The target is a BIG2 domain-containing protein from Listeria monocytogenes.

Target sequence: MEPTSVTVDSASKTVKVGETIKITAGVLPSGAPQDVTFTSSDEAKATVANDGTLTGVAKTTSAITVKVKTVSKPSIFKDVSVTVTDA

Starting antibody Fv, with each chain numbered sequentially: VH: EVQLVESGGSVVQPGRALRLSCAASGITFSDGLMYWVRQAPGKGLEWLGYIVLVNGLTYYADSVKGRFTISRDNSKNTLYLQMNSLRIEDTAVYYCAKLYVSEDDDSKEMIVWGQGTTVTVSS VL: QSVLTQPRSVSGSPGQSVTISCTGTSSDVLDDFGVSWYQQHPGKAPKFMIYDVSQRPSGVPDRFSGSKSGNTASLIISGLQAEDEADYYCSSKLSNNKRVFGGGTQLTVL

The structures and binding outcomes here are all computed, not measured.

## Heavy Y50S and light D28Y

The first mutant pairs heavy Y50S with light D28Y, and it is a poorer predicted binder than the starting design. Heavy Tyr50 in CDR-H2 rests against target Thr47, and light Asp28 in CDR-L1 against target Pro74. Neither replacement keeps its contact, so either could be responsible. The starting design remains the current lead.

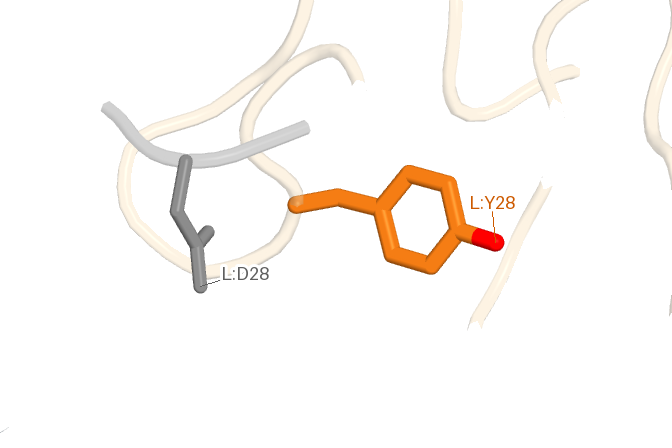
Light D28Y, with the old binder laid onto the new pose: old side chains are gray, new ones orange and target residues blue, though none is close enough to draw here. Here and below, any dashes link polar atoms that lie close in one sampled model; the text goes by what most predictions agree on, which may be fewer bonds.

## Heavy V54I and E109Y

With heavy V54I and E109Y, the modelled interaction gets stronger. In CDR-H2, heavy Ile54 keeps valine's contact with target Gly18 but not with Val17. In CDR-H3, heavy Tyr109 meets target Ala44, where glutamate had no lasting partner, and heavy Val101 joins it there. Better cover for this small nonpolar residue may explain the gain, though neither mutation is tested alone. Both carry forward.

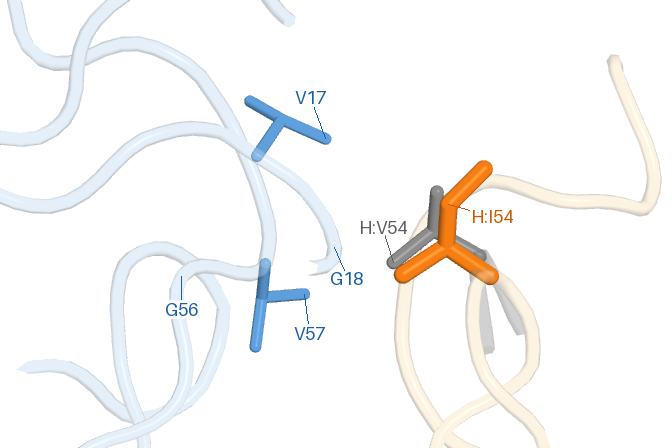
Heavy V54I beside target Val17, Gly18, Gly56 and Val57.

## Heavy L99I

Heavy L99I is expected to reduce affinity. The CDR-H3 leucine sits against target Ala44, which isoleucine only grazes, and heavy Val101 loses touch with target Ala44 and Lys45. Isoleucine is the same size but branches closer to the backbone, so shape probably matters here.

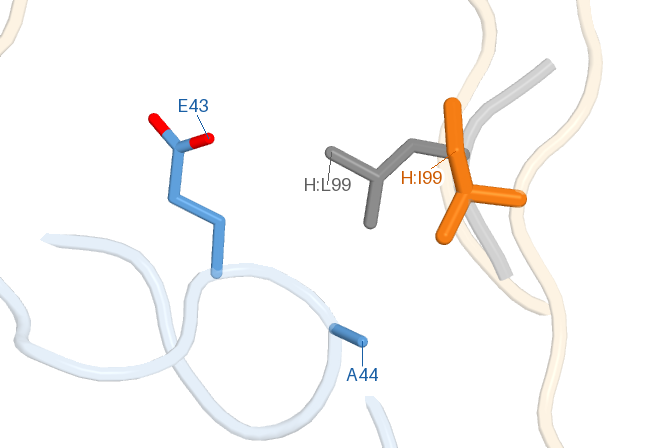
Heavy L99I with target Glu43 and Ala44.

## Light F33R

The light F33R mutant is predicted to bind more weakly than the current lead. Light Phe33, in CDR-L1, lies across target Thr39, Ser40, Ser41, Thr65 and Lys67, and arginine holds none of these contacts. A flat ring likely suits this surface better than a flexible, positive side chain next to a lysine.

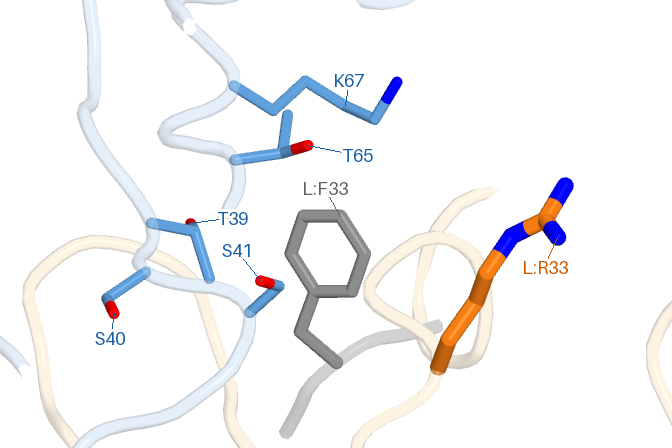
Light F33R with target Thr39, Ser40, Ser41, Thr65 and Lys67.

## Heavy Y59V and light R99T

Combining heavy Y59V with light R99T lowers predicted affinity. Heavy Tyr59 in CDR-H2 leans on target Ala49, while light Arg99 in CDR-L3 forms a salt bridge with target Glu43. The shorter replacements lose both interactions, and the cost cannot be divided between them.

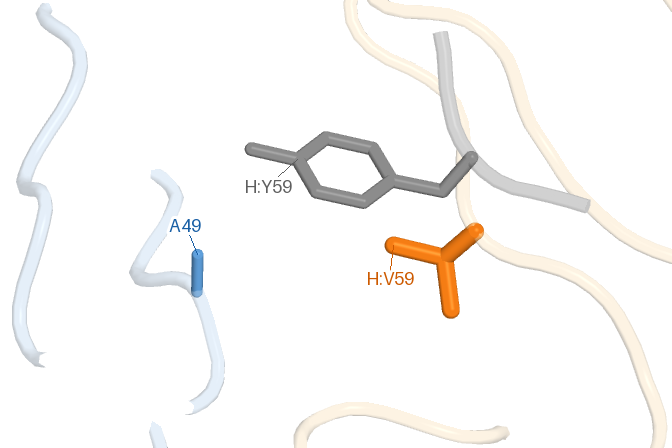
Heavy Y59V next to target Ala49.

## Light K93R

Light K93R, in CDR-L3, gives a better predicted binder. Lysine and arginine both hydrogen-bond to the backbone of target Ser40 and lie against target Glu43 in a salt bridge, so the direct contacts don't explain the gain. Elsewhere, light Asp28 regains target Pro74, and the salt bridge to target Lys69 passes from light Asp31 to light Asp32. Arginine's broad charged tip may simply fit better. This mutant becomes the current lead.

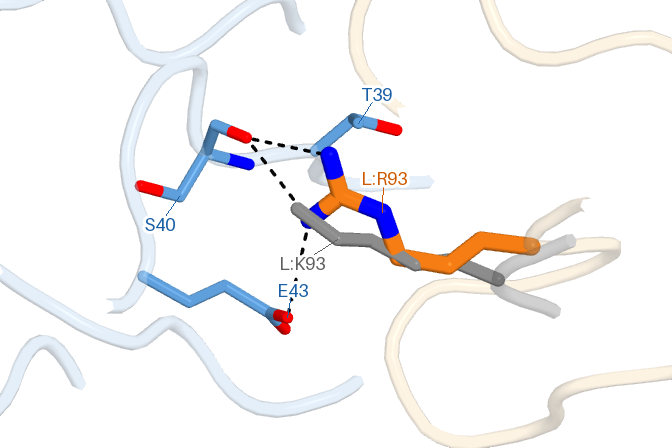
Light K93R with target Thr39, Ser40 and Glu43.

## Heavy I54T

After heavy I54T, predicted affinity is much lower. Isoleucine nestles against target Gly18, but the mutant cannot be placed reliably on the target, so its contacts are unknown. Valine and isoleucine both serve here, which suggests that the spot favors a nonpolar side chain over threonine's hydroxyl.

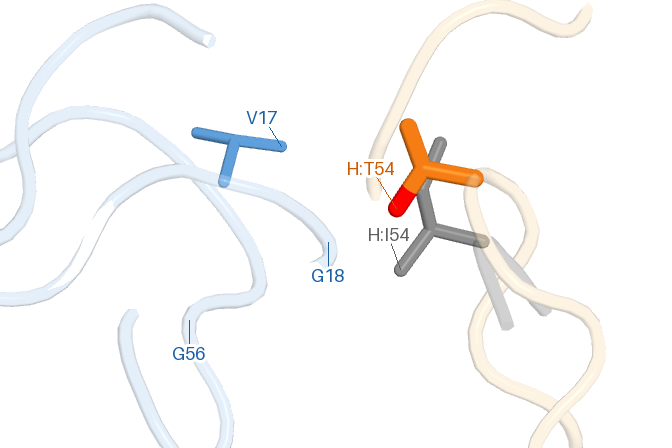
Heavy I54T with target Val17, Gly18 and Gly56.

## Heavy V52I and N55D

Heavy V52I and N55D, both in CDR-H2, make the modelled interaction far weaker. Heavy Ile52 presses on target Thr47 and Thr55, which valine only brushes. Heavy Asp55, like the asparagine before it, skims target Gly18, Thr20 and Thr55. These contacts don't account for the drop, though crowding or a partly buried charge might.

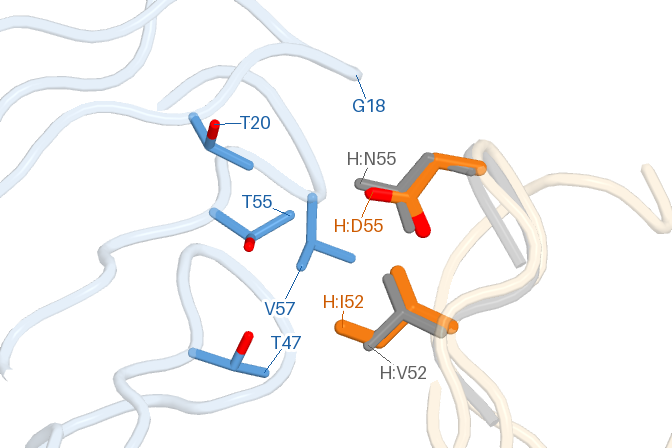
Heavy V52I and N55D among target Gly18, Thr20, Thr47, Thr55 and Val57.

## Heavy D106E and light P57A

The mutant carrying heavy D106E and light P57A is predicted to bind more tightly. In CDR-H3, heavy Glu106 keeps aspartate's backbone hydrogen bond to target Lys45 and also reaches target Thr61. Light position 57, in CDR-L2, has no persistent contact with the target before or after. Glutamate's extra length is a plausible explanation, but an indirect effect of removing the proline cannot be excluded. Both mutations join the current lead.

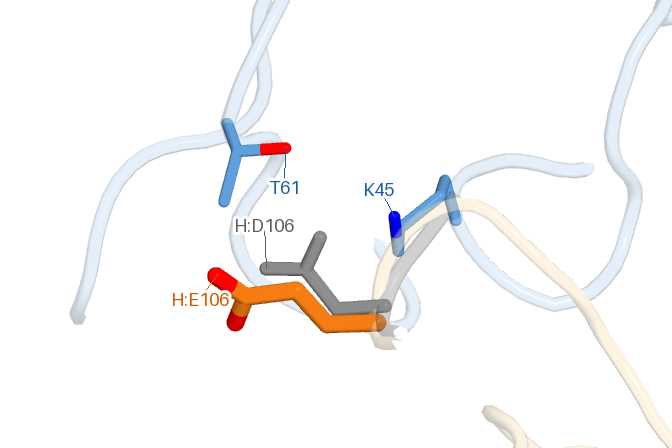
Heavy D106E beside target Lys45 and Thr61.

## Heavy Y50F

Heavy Y50F is expected to reduce affinity sharply. Removing the hydroxyl ends a glancing contact with target Thr47. In CDR-L3, light Asn96 also lets go of target Ala49 and Asn50, and light Asn97 trades its hydrogen bond to target Asn50 for one to the backbone of target Val48. The tyrosine may help position the neighboring interface.

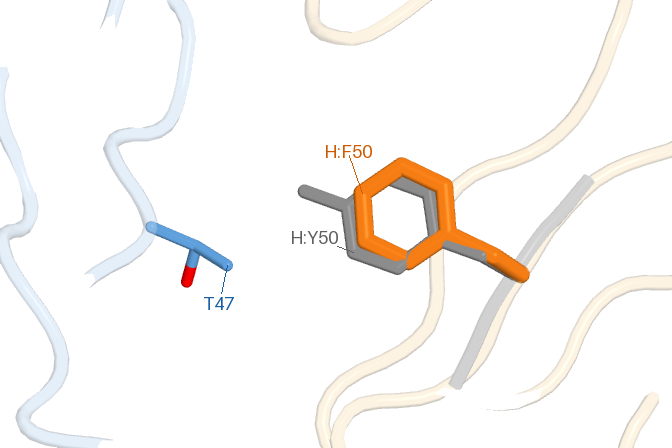
Heavy Y50F near target Thr47.

## Light F33Y

Light F33Y yields a poorer predicted binder. The ring still covers target Ser40, Ser41 and Lys67, but exchanges target Thr65 for Thr39. So modest a shift does not clearly explain the result, although the added hydroxyl may be awkward to accommodate.

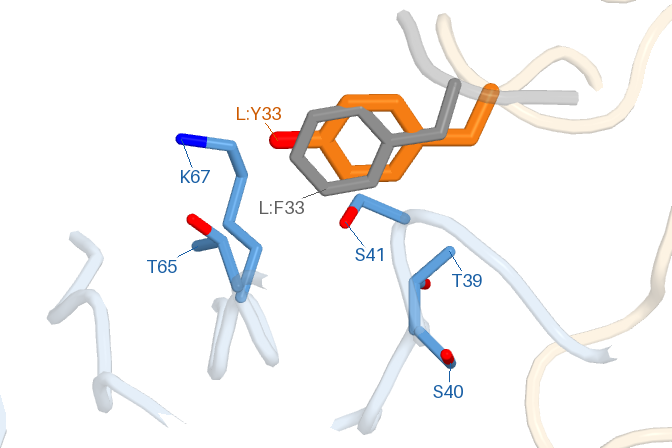
Light F33Y with target Thr39, Ser40, Ser41, Thr65 and Lys67.

## Light N96W and R99N

With light N96W and R99N in CDR-L3, the antibody is predicted to bind far more weakly. Light Asn96 touches target Ala49 and makes a backbone hydrogen bond to target Asn50, whereas tryptophan settles against target Thr37 and Val71. Light Asn97 loses its bond to target Asn50 too, and neutral light Asn99 cannot keep the salt bridge to target Glu43. Either mutation could drive the loss.

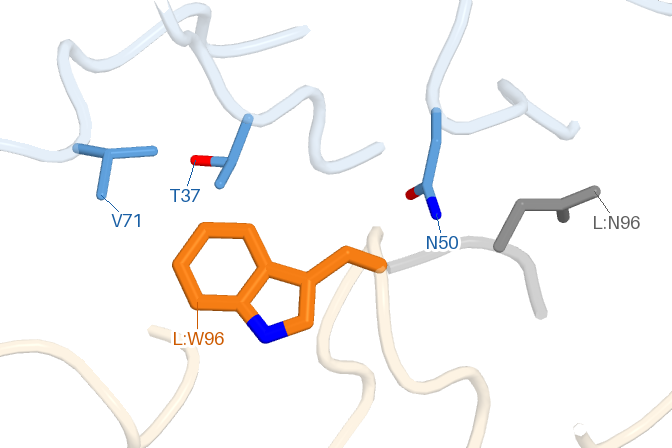
Light N96W with target Thr37, Asn50 and Val71, the old binder laid onto the new pose.

## Light D28M and F33Q

When light D28M and F33Q enter CDR-L1 together, the modelled interaction gets much weaker. Methionine gives up the contact with target Pro74, and glutamine retains only a faint touch on target Ser41 from the ring's whole patch. Light Asn96 and Asn97 also lose their hydrogen bonds to target Asn50, so the disturbance extends beyond the mutated loop.

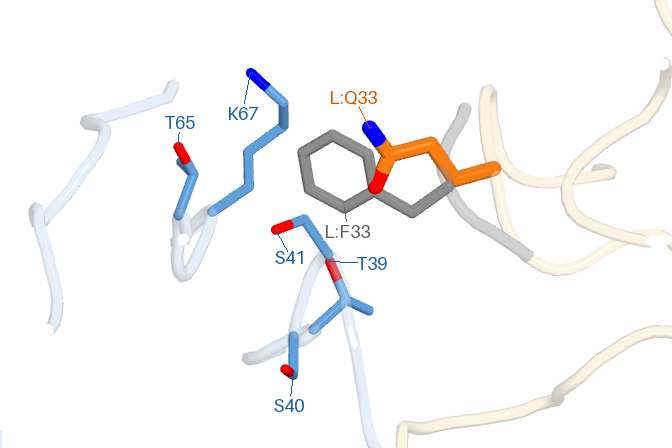
Light F33Q with target Thr39, Ser40, Ser41, Thr65 and Lys67.

## Light R93K

Light R93K restores the original lysine, and predicted affinity is far lower than for the current lead. Lysine still bonds to the backbone of target Ser40 and touches target Glu43, but this time forms no salt bridge. The CDR-L3 hydrogen bonds to target Asn50 disappear as well. Arginine is thus favored in both backgrounds, perhaps because it more readily engages backbone and carboxylate at once.

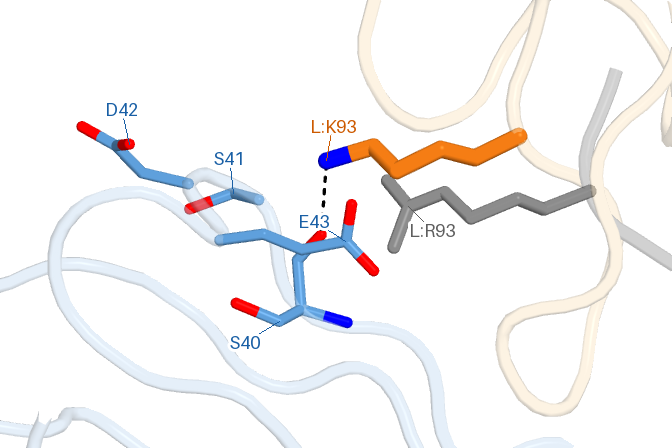
Light R93K with target Ser40, Ser41, Asp42 and Glu43.

## Heavy Y109R and light F33K

Heavy Y109R with light F33K makes a much poorer predicted binder. Heavy Arg109 swaps tyrosine's contact with target Ala44 for a salt bridge to target Asp42, but sits near the like charge of target Lys45. Light Lys33 loses all of the ring's contacts. Heavy Glu106 gains a salt bridge to target Lys45, while light Arg93 loses its own to target Glu43. The new charge pairs apparently cannot repay what is lost.

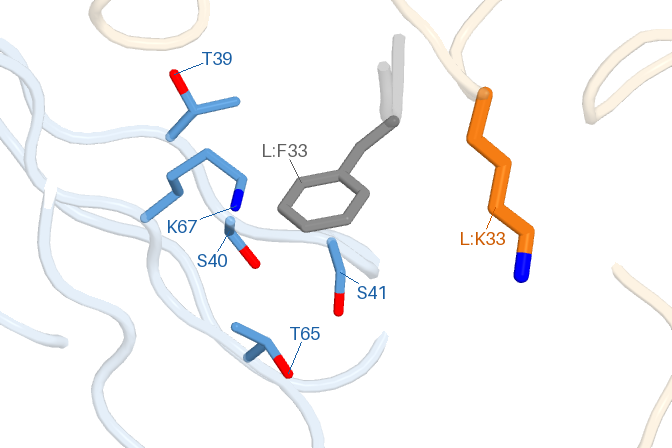
Light F33K with target Thr39, Ser40, Ser41, Thr65 and Lys67.

## What this target wants

The best design carries heavy V54I, D106E and E109Y with light P57A and K93R, and it is predicted to bind far more tightly than the starting antibody.

Final sequence: VH: EVQLVESGGSVVQPGRALRLSCAASGITFSDGLMYWVRQAPGKGLEWLGYIVLINGLTYYADSVKGRFTISRDNSKNTLYLQMNSLRIEDTAVYYCAKLYVSEDDESKYMIVWGQGTTVTVSS VL: QSVLTQPRSVSGSPGQSVTISCTGTSSDVLDDFGVSWYQQHPGKAPKFMIYDVSQRASGVPDRFSGSKSGNTASLIISGLQAEDEADYYCSSRLSNNKRVFGGGTQLTVL

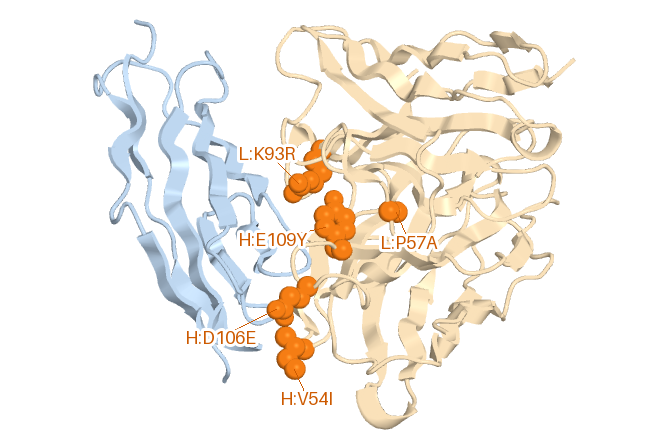
The whole final complex, with the target in pale blue, the binder in pale orange and the side chains that differ from the start as orange spheres.

The predictions favor a binder that surrounds the target loop from Ser41 to Lys45. Arginines at light 93 and 99 pair with target Glu43, while heavy Leu99, Val101 and Tyr109 cover target Ala44. Heavy Glu106 links to target Lys45 and Thr61, and light Phe33 lays an uncharged ring across target Ser40, Ser41, Thr65 and Lys67.

Around that core, the models prefer a nonpolar side chain at heavy 54 against target Gly18 and a tyrosine at heavy 50, despite its slight contact. They also support keeping heavy Tyr59 by target Ala49, light Asp28 by target Pro74 and light Asn96 by target Asn50, though these positions, like light 99, are only changed in pairs.

The changes to avoid, according to the predictions, are replacing light Phe33 even with tyrosine, moving the branch of heavy Leu99, putting threonine at heavy 54, combining heavy V52I with N55D, and giving up either arginine at target Glu43.